# Mutations in an antibody Fv against an HTH hxlR-type domain-containing protein

The target is an HTH hxlR-type domain-containing protein.

Target sequence: MGIKKFLQSYYVETLLFLHRVEKTRHRDIAIRIASRGTLTNVLNSLLQEGLIAREIEVNAKPIRSYYSITDRGRTVAEKLNEIKYIMIEQSSRFQSQEQVGD

Starting Fv, numbered sequentially along each chain: VH: EVQLQESGPSLVKPSQTLSLTCSVTGVSIEYKLPNWIRKFPGNKFEYMGYILFSGDASYNPSLKSRISFTRDTSKNQFYLKLNSVTTEDTATYYCAIKKGKIWGAGTTVTVSS VL: DVVMTQSPVSLPVSLGDQASISCRSSQSLYKPYDGNQLHWFLQKPGQSPKLLIYKASNRASGVPDRFSGSGSGTDFTFKISRVEAEDLGVYFCFQSYSTPYTFGGGTKLEIK

This is the structural model for those sequences.
Amino acid sequence: MGIKKFLQSYYVETLLFLHRVEKTRHRDIAIRIASRGTLTNVLNSLLQEGLIAREIEVNAKPIRSYYSITDRGRTVAEKLNEIKYIMIEQSSRFQSQEQVGD
Amino acid sequence: EVQLQESGPSLVKPSQTLSLTCSVTGVSIEYKLPNWIRKFPGNKFEYMGYILFSGDASYNPSLKSRISFTRDTSKNQFYLKLNSVTTEDTATYYCAIKKGKIWGAGTTVTVSS
Amino acid sequence: DVVMTQSPVSLPVSLGDQASISCRSSQSLYKPYDGNQLHWFLQKPGQSPKLLIYKASNRASGVPDRFSGSGSGTDFTFKISRVEAEDLGVYFCFQSYSTPYTFGGGTKLEIK
Repeated sequence: MGIKKFLQSYYVETLLFLHRVEKTRHRDIAIRIASRGTLTNVLNSLLQEGLIAREIEVNAKPIRSYYSITDRGRTVAEKLNEIKYIMIEQSSRFQSQEQVGD
Repeated sequence: EVQLQESGPSLVKPSQTLSLTCSVTGVSIEYKLPNWIRKFPGNKFEYMGYILFSGDASYNPSLKSRISFTRDTSKNQFYLKLNSVTTEDTATYYCAIKKGKIWGAGTTVTVSS
Repeated sequence: DVVMTQSPVSLPVSLGDQASISCRSSQSLYKPYDGNQLHWFLQKPGQSPKLLIYKASNRASGVPDRFSGSGSGTDFTFKISRVEAEDLGVYFCFQSYSTPYTFGGGTKLEIK
């Protein structure tokens, strides 16, 4: 298994997606990650690691769950992006992503 | 440099629909989380809601039956519609991104006959 | 809805004084691994709001170190160590813990 394939795991992909979009619904993540069963396990693991947070909008019908990246998750995502860039792009220029401020 | 600017009517009659545009320069709104906030006379702010990357929106329940948000990433704009306005909707309306780090200048809307 | 109670409503000061503003929430704003979802804004006359402090105690970029925030859970304090003329305006606390997000009633910082 190549380094590039390892870095495209559902855990890393989900965390990096939430780093980019700040907050989104479960179904928006599901569109980008394979099956709902796999996604449920990924989200629960990321929640348990404290890398993402869940917010529930109880006034929505049906009730909506939103996911956002935490401060801890942002730190991990930034390091993963650095690692991903180094391991995949040997000859490419260093590309900066937009910095997320608060 | 990132800038936001609200635009729309300054005067709207009761029962009409208020339509506002937020124009964004300096950054793409594609992956941002746009917000709408309003400030009533007397320094009282109300958070109106936000629109997700996907186009889905979360609204303040006090406005949910009357409000809608949309966006157009090709124009780098996002929009507010508030139906059936009353004089109680008179406020300064702001758009914001980056978790309130960047606000528009605000536009004052008066609802009066 | 999370109720944000801010005091005082008006805070007259002399330039160079310390200023202290209180904000209390009707429920805890703490999220594990993400901090307190409590933020402070300043709105100067004729301007849009400016973020000063995020997540209770972190200064936003470009905000002078005379501004500080503290507190956790339900009780939060904003301080200015030495008030300058440019600091005058209305200060608001804001919670992003749960929807609908809510603001405090504001504290007007003004010259005695």

All structures and binding effects are computed, not measured.

## Heavy F53->Y and S54->G; light D34->L and S98->K

Were the binder to take on these mutations, the predicted result would be a large loss of binding. In the starting CDR-H2, heavy F53 rests against target F17 and V21, and heavy S54 hydrogen-bonds to target D28. Light D34 hydrogen-bonds to the backbone of target D71, while light S98 grazes target E55. Glycine and leucine cannot make those side-chain bonds, but the mutant has no reliable pose to show what matters.

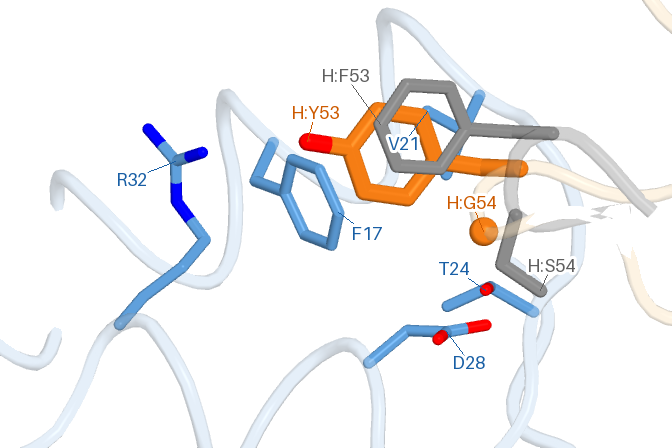
Heavy F53->Y and S54->G near target F17, V21 and D28, with old side chains gray, new ones orange and target residues blue. These views use one predicted model apiece and draw its polar contacts as dashes; the discussion ignores those that don't recur across predictions.

## Heavy Y31->R and K99->N; light Y97->F

Against the incumbent, still the starting design, this mutant is predicted to bind worse. Heavy Y31 in CDR-H1 covers target R20 and V21. Arginine gives up V21 and brings a positive charge beside R20, a plausible penalty. Heavy N99 and light F97 only brush the target.

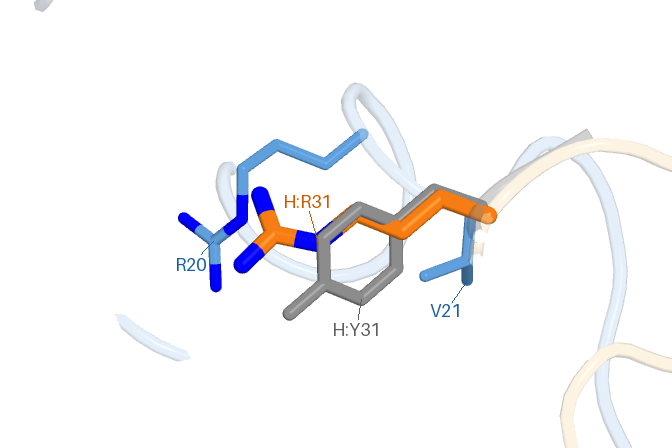
Heavy Y31->R with target R20 and V21.

## Light Y33->S, K55->N and Y101->N

These mutations, applied together, yield a far looser binder in the prediction. Light Y33 lies against target G50 and R72, light K55 forms a salt bridge with target D71, and light Y101 hydrogen-bonds to target K23 and E55. Smaller, neutral side chains probably cannot replace these contacts, and no dependable pose emerges.

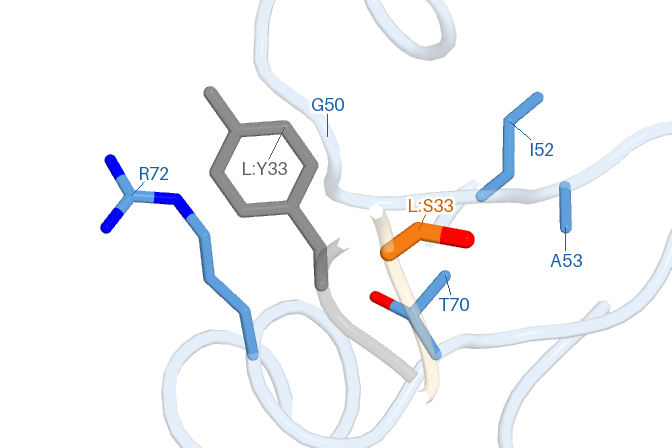
Light Y33->S laid onto the earlier pose, near target G50, T70 and R72.

## Heavy K99->L

Consider heavy K99->L, which is predicted to worsen binding greatly. This CDR-H3 lysine sits near target R74, so removing its charge might seem helpful, yet the mutant has no trustworthy pose. The contacts do not explain this, though nearby target E22 may favor a positive side chain.

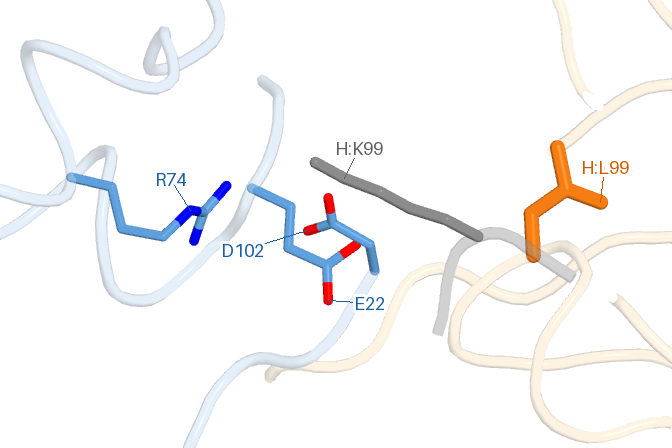
Heavy K99->L laid onto the earlier pose, near target E22 and R74.

## Heavy S54->H; light Y33->N and Y54->E

The computed outcome of these mutations for engagement of the target is a loss. Heavy H54 touches target D28 without serine's hydrogen bond, and heavy L52 loses target T24. Light N33 retains tyrosine's contacts, and light position 54 stays off the interface, so the cost may lie in CDR-H2.

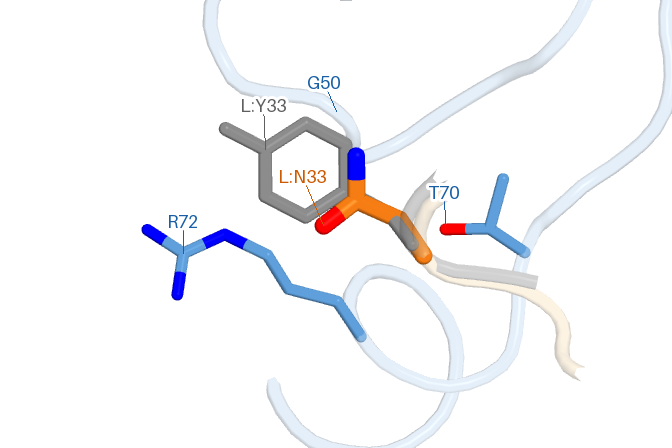
Light Y33->N with target G50, T70 and R72.

## Heavy Y31->L, L52->Q and K98->Y; light Y101->R

If these mutations are applied, predicted binding falls sharply. Heavy L52 normally nestles among target K23, T24, R25 and Y66, where polar glutamine may fit poorly. The tyrosines at heavy 31 and light 101 also go, whereas heavy K98 has little contact to lose. Without a credible pose, the cause remains open.

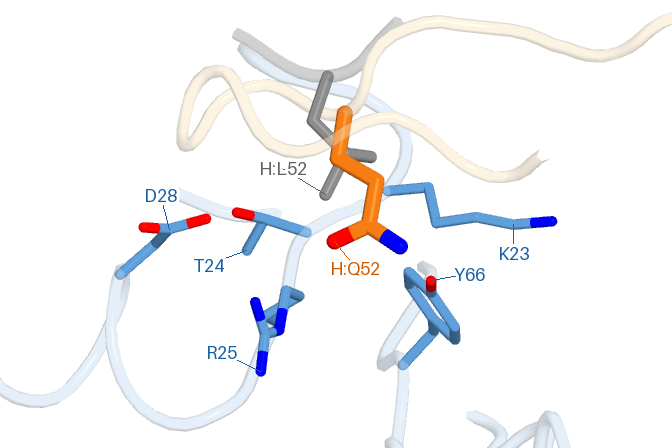
Heavy L52->Q laid onto the earlier pose, near target K23, T24, R25 and Y66.

## Heavy F53->H

Were the binder to take on heavy F53->H, the predicted result would be improved binding. Histidine keeps a flat ring against target F17 and V21 and adds a hydrogen bond to target T24. Heavy Y50 also gains contact with target Y66. A compact polar ring appears to suit this partly hydrophobic patch, and the mutant becomes the incumbent.

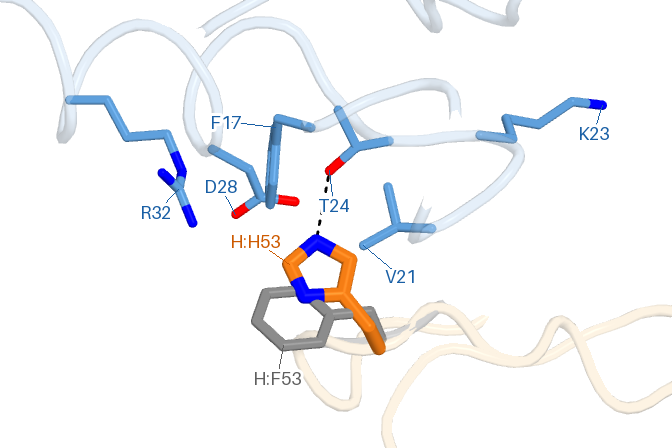
Heavy F53->H with target F17, V21 and T24.

## Heavy L52->Q; light Y97->F and S98->D

Relative to the incumbent, this mutant is predicted to bind far worse. Heavy Q52 hydrogen-bonds to target D28 and the R25 backbone but abandons leucine's packing against target K23 and Y66. In CDR-L3, F97 changes little, while D98 puts a negative charge near target E55, which loses its hydrogen bonds to light T99 and Y101. Lost packing and repulsion may both contribute.

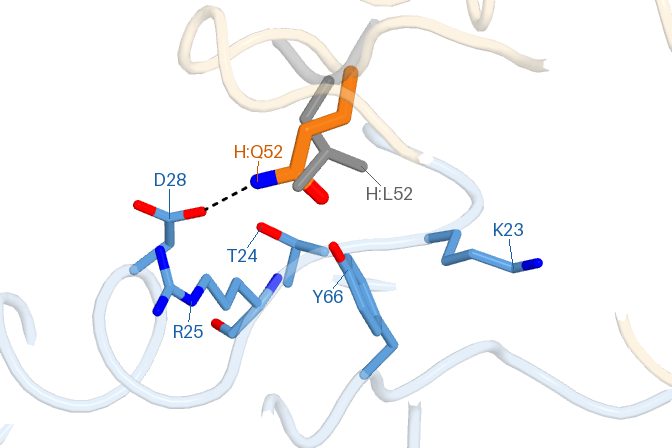
Heavy L52->Q with target K23, R25, D28 and Y66.

## Heavy D56->E; light D34->S and T99->S

These mutations, applied to the incumbent, yield a much looser modelled binder. Heavy E56 keeps the salt bridges to target R25 and R27 and also reaches target R64. However, heavy L52 and H53 lose their hold on target T24, light S34 leaves target T70, and light S99 loses the backbone bond to target E55. The added salt bridge apparently does not compensate.

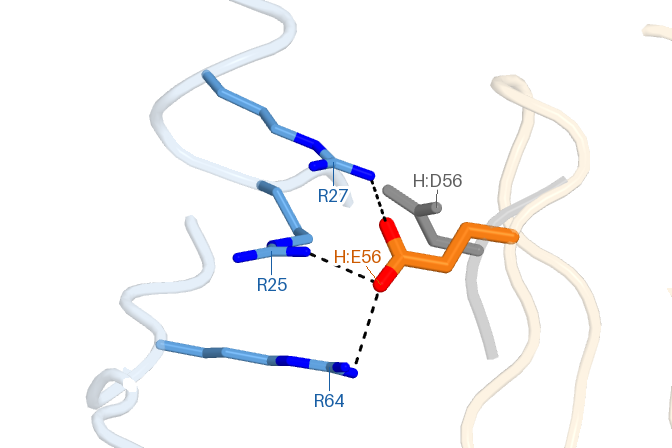
Heavy D56->E with target R25, R27 and R64.

## Light D34->N

Consider light D34->N, which worsens predicted binding. The amide preserves the CDR-L1 contacts with target T70 and the D71 backbone while removing the like-charge pairing with D71. The cost may lie elsewhere, since the bonds from heavy H53 to target T24 and light T99 to target E55 disappear.

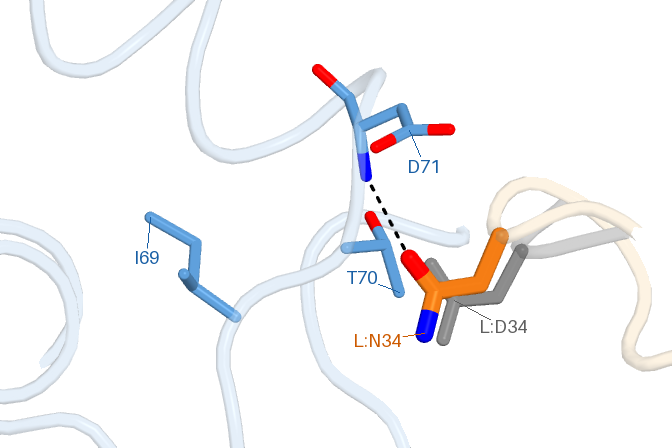
Light D34->N with target I69, T70 and D71.

## Heavy S54->N

The predicted outcome of heavy S54->N is essentially no change. Asparagine, like serine, donates a hydrogen bond to target D28. Gains around target E22 and K23 seem to offset losses at target R25, E55 and Y66, and the incumbent stands.

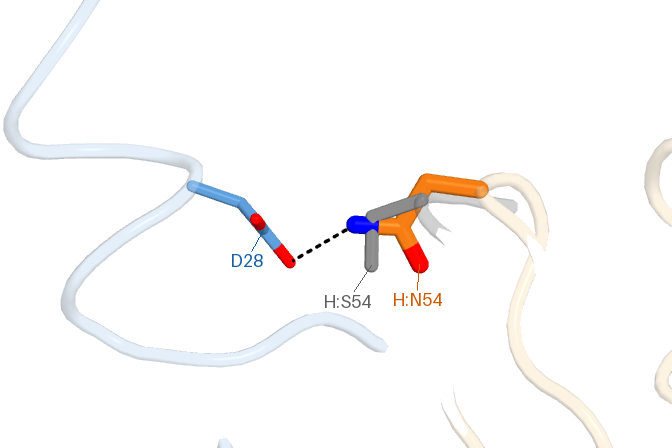
Heavy S54->N with target D28.

## Heavy L33->R, Y50->R, L52->K and D56->E

If these mutations are applied, binding is expected to drop steeply. Heavy L33, Y50 and L52 all border target K23, with L52 and D56 also against target R25. Crowding positive charges into this basic patch probably causes repulsion, although no reliable pose confirms it.

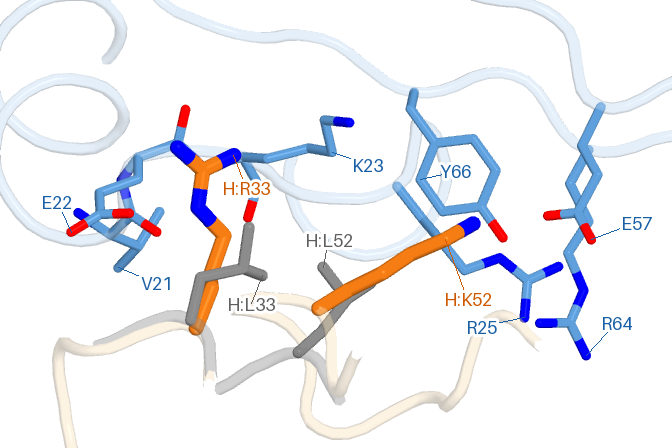
Heavy L52->K and L33->R laid onto the earlier pose, near target E22, K23, R25 and Y66.

## Heavy H53->F; light Y30->L, S98->Q and T99->S

Were the binder to take on these mutations, predicted binding would weaken. Phenylalanine still meets target F17 and V21 but cannot hydrogen-bond to T24, consistent with histidine's earlier advantage. Light L30 makes no lasting contact and light Q98 only a faint one. Light S99 adds a bond to target E55, seemingly too little to compensate.

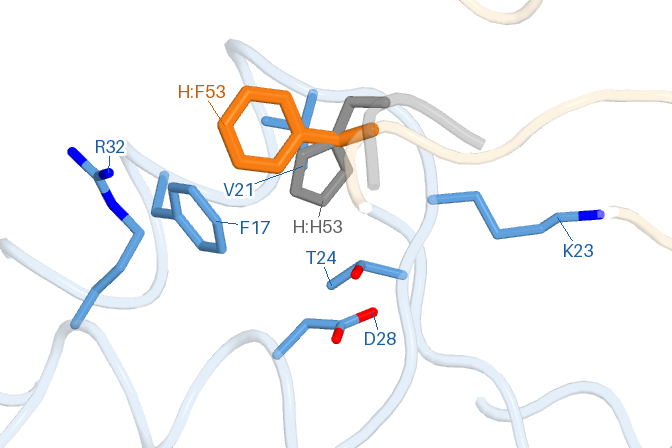
Heavy H53->F with target F17, V21 and T24.

## Heavy G55->D and K99->R; light D34->N and K55->T

Compared with the incumbent, this mutant is predicted to bind better. Heavy R99 forms a salt bridge with target E22 and lies along target R74 despite their like charges. Light N34 moves to target A53 and the I52 backbone, light T55 gives up the salt bridge to target D71, and heavy D55 makes no stable contact.

Light D34->N is unfavorable alone, so context seems to matter, but no single mutation can be credited. All four are carried forward.

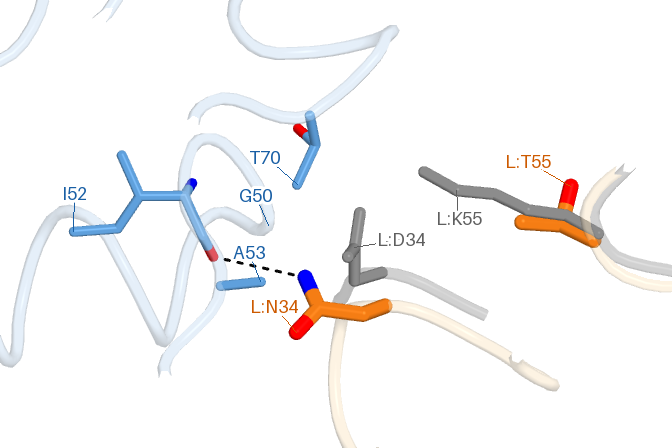
Light D34->N and K55->T near target I52, A53 and T70, with the old binder laid onto the new pose.

## Heavy L52->A, H53->S and S58->I; light Y33->H

These mutations, applied together, yield a far looser binder by prediction. The pose shifts, with heavy A52 retaining only target Y66 and heavy S53 losing target F17, V21 and T24. Heavy I58 trades a hydrogen bond to target E57 for broader packing, and light H33 moves from target L47 and Q48 toward G50 and T70. Shrinking the central CDR-H2 side chains is a likely cause.

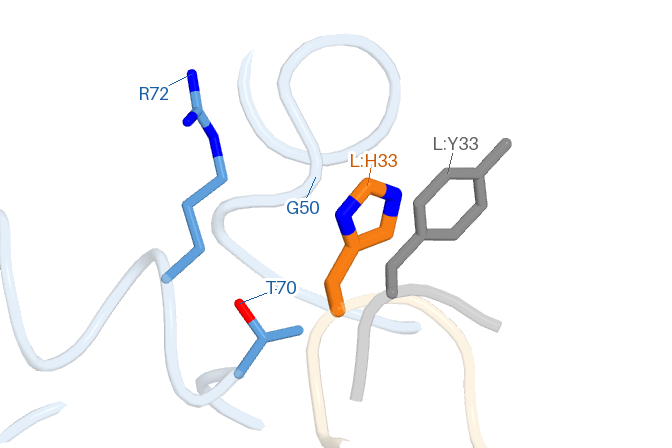
Light Y33->H near target G50, T70 and R72, with the old binder laid onto the new pose.

## Heavy P34->V, S54->N and G100->N

Consider this combination, which improves predicted binding. Heavy N54 restores the hydrogen bond to target D28 that serine has lost in the incumbent. The pose shifts, bringing heavy Y50 onto target E57 and drawing heavy L52 away from target T24 and R25.

Heavy V34 and N100 make no persistent target contact but may reshape their loops. Since heavy S54->N is neutral in the earlier background, the gain cannot be assigned to it alone. All three are kept.

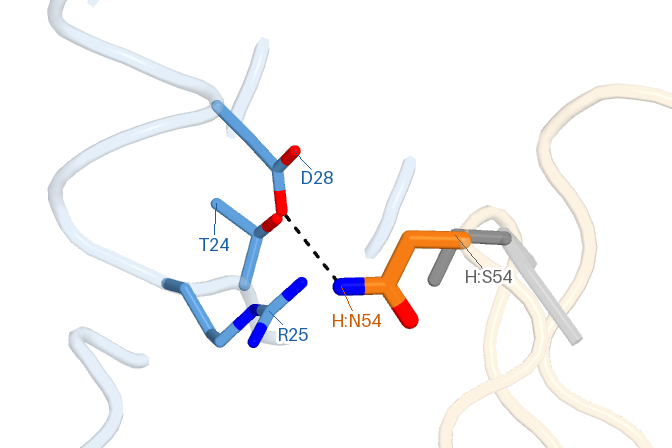
Heavy S54->N with target T24, R25 and D28.

## The final design

The best design carries heavy P34->V, F53->H, S54->N, G55->D, K99->R and G100->N, with light D34->N and K55->T. It is predicted to bind far better than the start, with a confidently modelled interface.

Final Fv: VH: EVQLQESGPSLVKPSQTLSLTCSVTGVSIEYKLVNWIRKFPGNKFEYMGYILHNDDASYNPSLKSRISFTRDTSKNQFYLKLNSVTTEDTATYYCAIKRNKIWGAGTTVTVSS VL: DVVMTQSPVSLPVSLGDQASISCRSSQSLYKPYNGNQLHWFLQKPGQSPKLLIYTASNRASGVPDRFSGSGSGTDFTFKISRVEAEDLGVYFCFQSYSTPYTFGGGTKLEIK

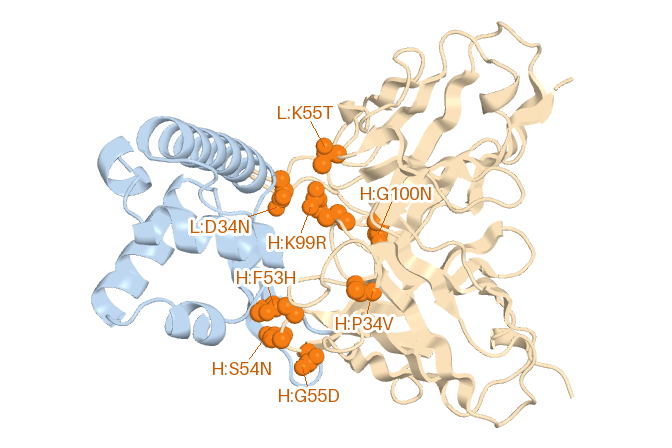
The final complex, with the target pale blue, the binder pale orange and side chains that differ from the start as orange spheres.

## What the target wants from a binder

The predictions favor an interface centered on CDR-H2. Heavy 53 suits histidine, whose ring meets target V21 and bonds to T24, and heavy 52 suits leucine against target K23 and Y66. Heavy 54 suits a small hydrogen-bond donor for target D28, and heavy 56 an aspartate for target R25 and R64. Heavy Y50 and S58 supply hydroxyls for target E57.

Around this core, the favored design keeps heavy Y31 against target R20 and V21, and a long basic side chain at heavy 99. Light Y33 and N34 hold the target's T70 to R72 stretch, partly through its backbone, while light T99 bonds to target E57 and N59.

The predictions disfavor leucine at heavy 99. With less certainty, because these mutations come in groups, they also disfavor shrinking heavy 52 or 53, making heavy 52 polar, adding positive charge beside target R20 or K23, and adding negative charge beside target E55.